# Fitting a minibinder to the strands and loops of subtilisin inhibitor

This site on the subtilisin inhibitor of Streptomyces albogriseolus poses a problem of mixed chemistry. Its strands and loops set small nonpolar side chains among threonines and charged groups, so a binder has to cover the former without stranding the latter away from water or a partner.

The target sequence is: DAPSALYAPSALVLTVGKGVSATTAAPERAVTLTCAPGPSGTHPAAGSACADLAAVGGDLNALTRGEDVMCPMVYDPVLLTVDGVWQGKRVSYERVFSNECEMNAHGSSVFAF

The starting design, a 90-residue minibinder, is: DDEFKEFLDEEGVEIFDEILEAIDEVFEAESEEEADKQLEKLYKILKKLSGNEKKISFFVKQVREAKGSDGQHEAIMQAIAQYMVKQIMQ

Nothing here has been measured: all structures and effects on binding are a model's predictions. Each round alters the best design so far, the incumbent, and is compared with it.

## Helices against the strands

What does F4W/F58W/I80E do, enlarging rings in binder helices 1 and 4 and adding a charge to helix 5?

It is predicted to diminish binding, and the start remains the incumbent. Originally, binder F4 rests on target R90, F58 on target P27 through A30, and I80 on target V13. The variant cannot be placed reliably, so its contacts are unknown. Crowding by tryptophan or a carboxylate against valine could be responsible, but this round cannot separate them.

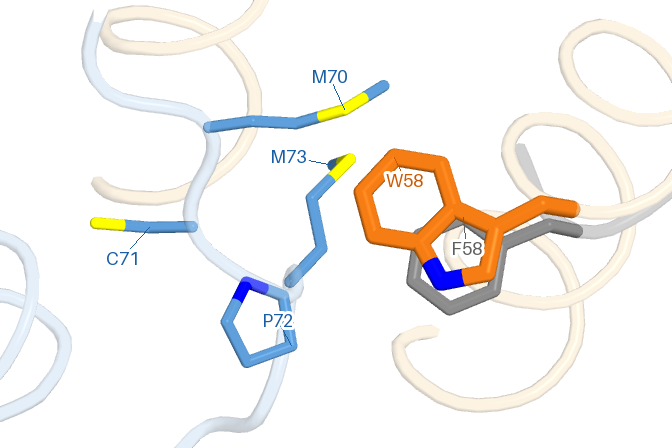
F58W, with the old binder overlaid on the new pose, shows the old side chain in gray, the new in orange and target M70, C71, P72 and M73 in blue. In every panel, a dashed line is a polar contact in that particular model; a bond that most other predictions lack is treated as absent in the text.

How does F58L alone, in helix 4, compare?

Predicted binding is about unchanged, and the substitution is not kept. Leucine loses target E28 but still covers P27, R29 and A30, which suggests that this patch accepts a nonpolar side chain without a ring.

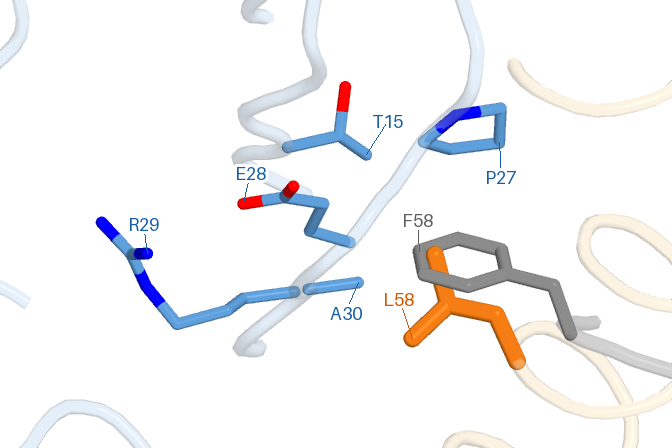
F58L is shown beside target T15 and P27 through A30.

What follows when I76Q puts an amide on helix 5?

It is expected neither to help nor to hurt, so the incumbent stays. Isoleucine lies against target A11 and T32, whereas glutamine hydrogen-bonds to target T34. Threonine offers both a methyl and a hydroxyl, so packing and hydrogen bonding may be an even trade here.

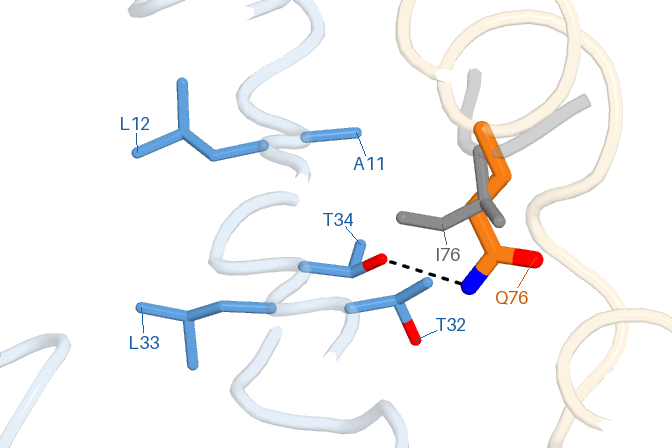
I76Q appears with target A11, T32 and T34.

What is the effect of Q62L/Q82L, which places leucines on helices 4 and 5?

The pair is predicted to boost binding greatly and is carried forward. Binder L62 keeps the contact with target A30. Binder L82 settles against target R90, which glutamine only grazed, while binder F4 moves from R90 to target V85. Leucine plausibly suits both alanine's methyl and arginine's hydrocarbon stem, though neither substitution can be credited alone.

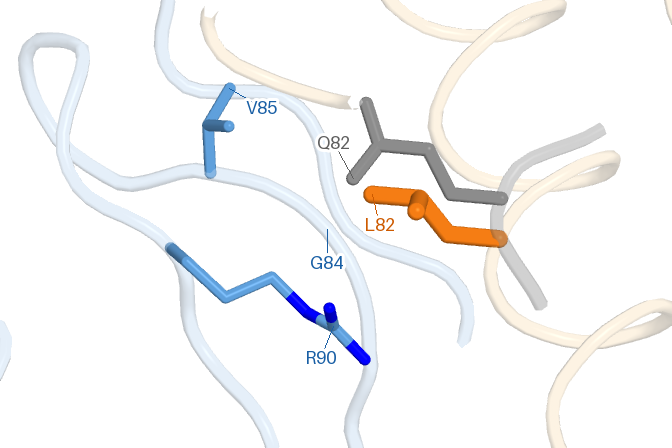
Q82L is drawn with target G84, V85 and R90.

## Helix 1 and the surrounding rim

How does the design respond to E3Y, near the beginning of helix 1?

This substitution is expected to help, and the variant becomes the incumbent. Glutamate only brushed target G88, whereas tyrosine lies against A8, P9 and G88. Alanine, proline and glycine offer no charge to complement a carboxylate, and a broad ring probably covers them better. Elsewhere, binder Q90 gains contact with target T23.

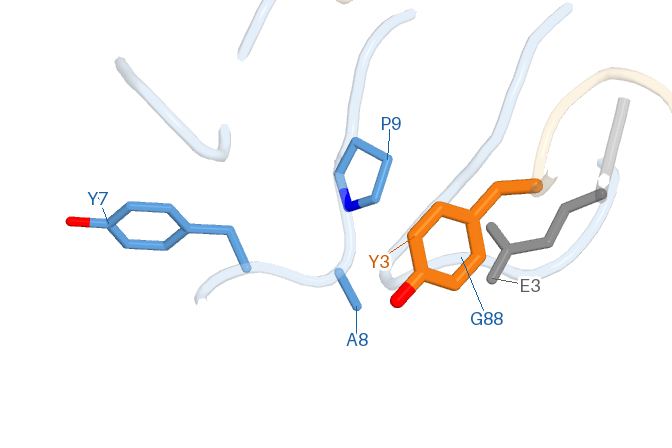
E3Y is shown among target Y7, A8, P9 and G88.

What happens with Y3I/L82W, which removes a ring from helix 1 and adds one to helix 5?

Predicted binding diminishes, and both are dropped. Binder I3 keeps target G88 but exchanges A8 and P9 for V85 and R90. Binder W82 retains target G84 and R90 and adds D83. Uncovering the alanine and proline is a plausible cost, although the tryptophan's share is not isolated.

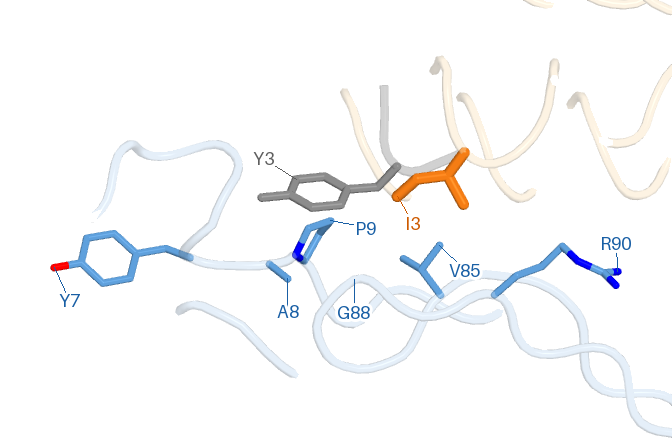
Y3I appears with target A8, P9, V85, G88 and R90.

Where does K61N/E65Y/Q90E, spanning helix 4 and the binder's last residue, leave the design?

The combination is expected to hurt and is set aside. Binder N61 loses lysine's faint contact with target E28, and Y65 only skims target T42. Binder position 90 leaves target T23 and, as glutamate, sits near target E94. Repulsion may contribute, as may the close approach of the two chains' D1 residues.

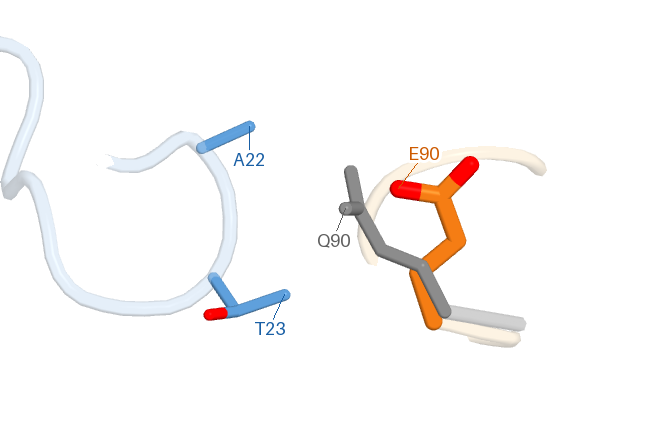
Q90E is drawn with target A22 and T23.

What does F58L/D70G do, pairing the helix 4 leucine with a loop glycine?

It leaves predicted binding much the same, and the incumbent stands. Binder L58 again covers target P27, R29 and A30, giving up T15 and E28. Binder position 70 hardly reaches target S40 with either residue, so removing its side chain probably costs little.

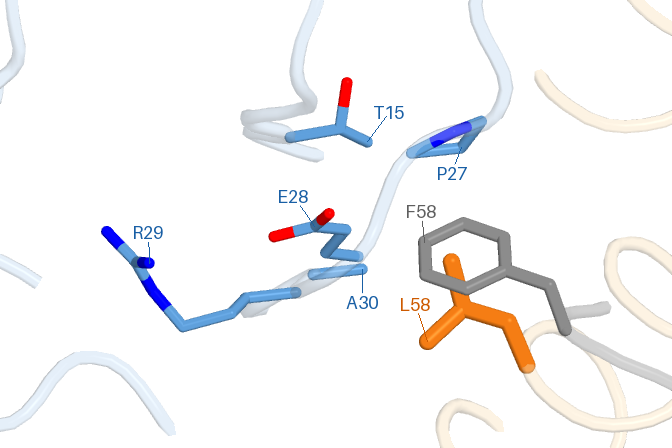
F58L is shown against target T15, P27, E28, R29 and A30.

How does A29S/L82F, in a binder loop and helix 5, fare?

It probably diminishes predicted binding, and neither substitution is kept. Binder position 29 has no lasting contact before or after. Leucine 82 sat against target G84 and R90, but phenylalanine only grazes D83 and R90, and binder Y3 slips off target A8 and G88. The rigid ring may fit this loop less well, though an indirect effect of serine remains possible.

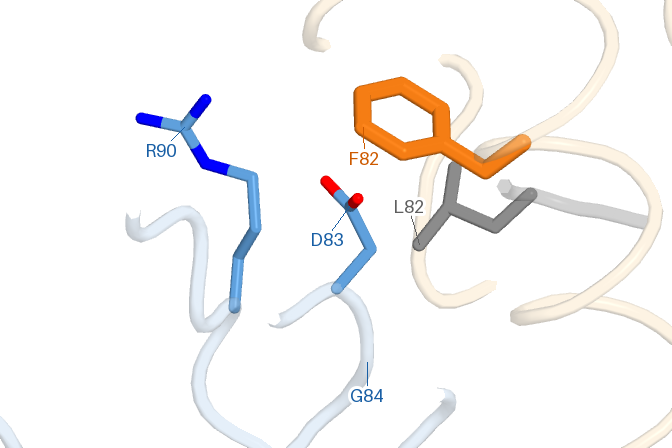
L82F appears beside target D83, G84 and R90.

What comes of Y3F/Q72L, which strips polar groups from helix 1 and a binder loop?

The pair is predicted to diminish binding and is discarded. Binder F3 touches target S4 and P9, losing A8 and G88, while L72 rests on target P37 just as glutamine did. Tyrosine's hydroxyl may help position the ring, but the accompanying leucine prevents a firm conclusion.

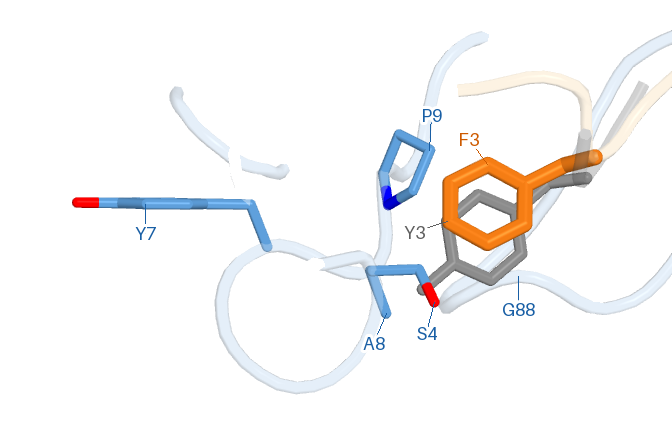
Y3F is drawn with target S4, A8, P9 and G88.

## The loops and the face of helix 5

What results from F7D/I76E/L82W, with an acid after helix 1 and both an acid and a large ring on helix 5?

Binding is expected to stay about level, so the incumbent remains. Binder D7 keeps phenylalanine's contact with target R90 and adds a salt bridge to it. Binder E76 loses target A11 but hydrogen-bonds to T32, and binder W82 trades target G84 for D83 while keeping R90. The new polar bonds may only repay the cost of shedding water and losing packing, including that of binder Y3 on target A8.

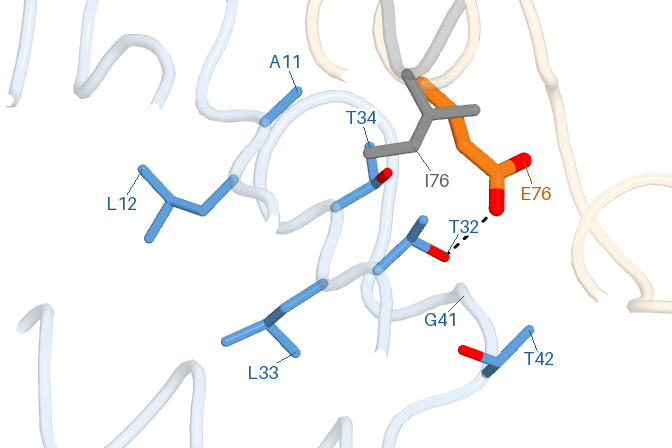
I76E is shown with target A11, T32, T34 and T42.

How do the loop substitutions F7L/S69N affect the design?

They are expected to hurt and are not retained. Binder L7 scarcely reaches target R90, on which phenylalanine rested, and binder position 69 shifts from target G41 to T42. Binder Y3 and F4 also lose target A8 and P9, respectively. Leucine offers arginine neither a ring nor a countercharge, which may explain part of the decline.

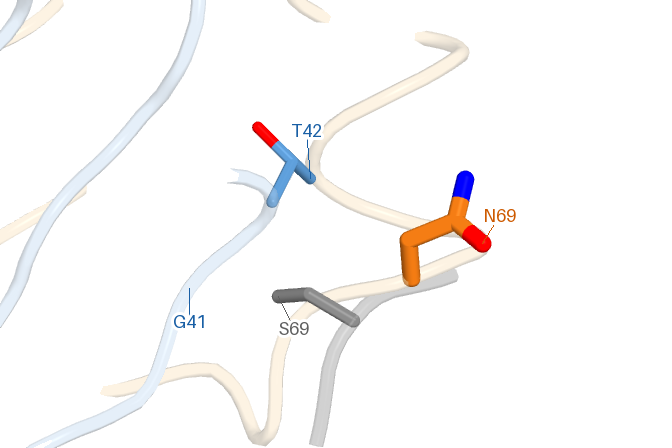
S69N appears next to target G41 and T42.

What about G71S/K86R, in a binder loop and helix 5?

The predicted effect on binding is negligible, and the incumbent holds. Binder position 71 stays marginal, near target T34 instead of S40. Binder R86 preserves lysine's salt bridges to target D83 and E94 but loses the hydrogen bond to S92. Positive charge seems to matter more here than the group carrying it.

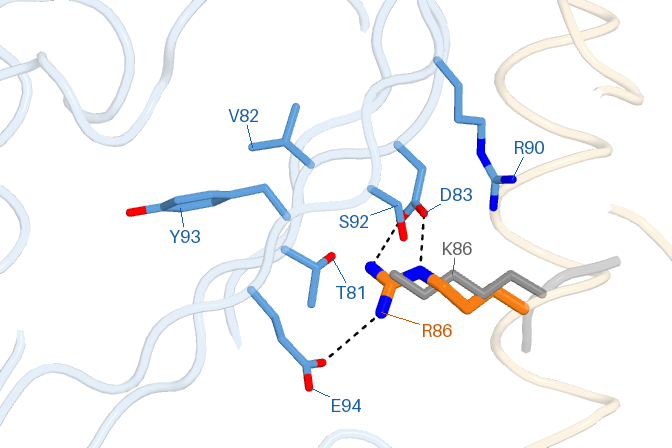
K86R is drawn with target D83, R90, S92 and E94.

What does E6K/Q72D/I76Q do across helix 1, a binder loop and helix 5?

It is predicted to boost binding, and all three substitutions are carried forward. Binder K6 hydrogen-bonds to the backbone of target G88, whereas glutamate had no stable contact; lysine can donate to a carbonyl, which a carboxylate cannot. Binder D72 stays on target P37. Binder Q76 gives up target A11 but both touches and hydrogen-bonds to T32, while binder F4 gains A11. I76Q alone made little difference in the starting design, so the gain may come from its partners or from the changed setting.

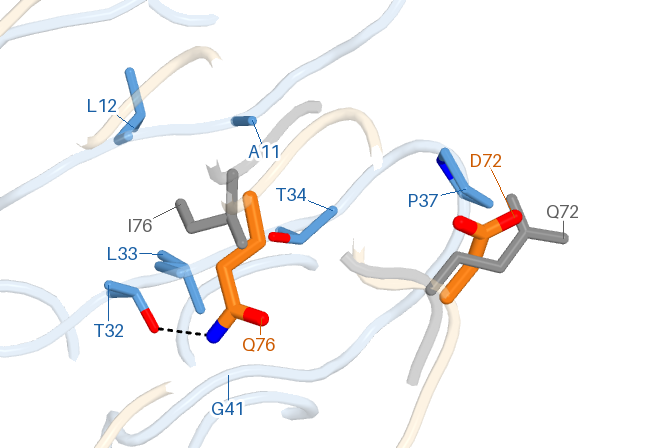
I76Q and Q72D are shown with target A11, T32, T34 and P37.

## The whole interface

This last incumbent is the best design overall. It carries E3Y/E6K/Q62L/Q72D/I76Q/Q82L, has a confidently modelled interface and is predicted to bind far better than the start.

Its sequence is: DDYFKKFLDEEGVEIFDEILEAIDEVFEAESEEEADKQLEKLYKILKKLSGNEKKISFFVKLVREAKGSDGDHEAQMQAIALYMVKQIMQ

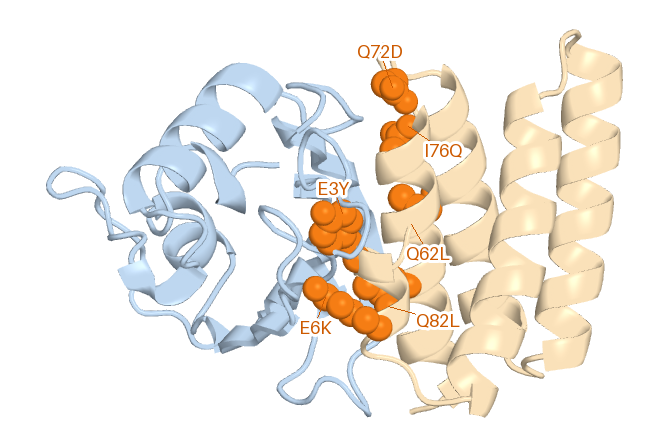
The final complex has the target in pale blue, the binder in pale orange and side chains that differ from the start as orange spheres.

The predictions favor nonpolar cover over the strands. Binder F58 spans target P27 through A30, with leucine tolerated, while binder L62 covers target A30 and binder Y83 covers target V13, T15 and D83. The largest predicted gain comes from leucines at binder positions 62 and 82 together. Against the target's loops, tyrosine at binder position 3 has the clearest individual support, alongside F4 on target P9 and V85 and F7 on target K89 and R90.

Polar groups are favored or tolerated where they have partners: a positive charge at binder position 86 for target D83, lysine at 6 for the backbone of target G88, and glutamine at 76 for target T32. The last two are supported as a set with binder D72.

The cautions all come from combined substitutions and are therefore less certain. The predictions discourage acids at binder positions 80 and 90, paired tryptophans at 4 and 58, leucine at 7, and isoleucine or phenylalanine at 3, and they show no advantage for a ring at 82.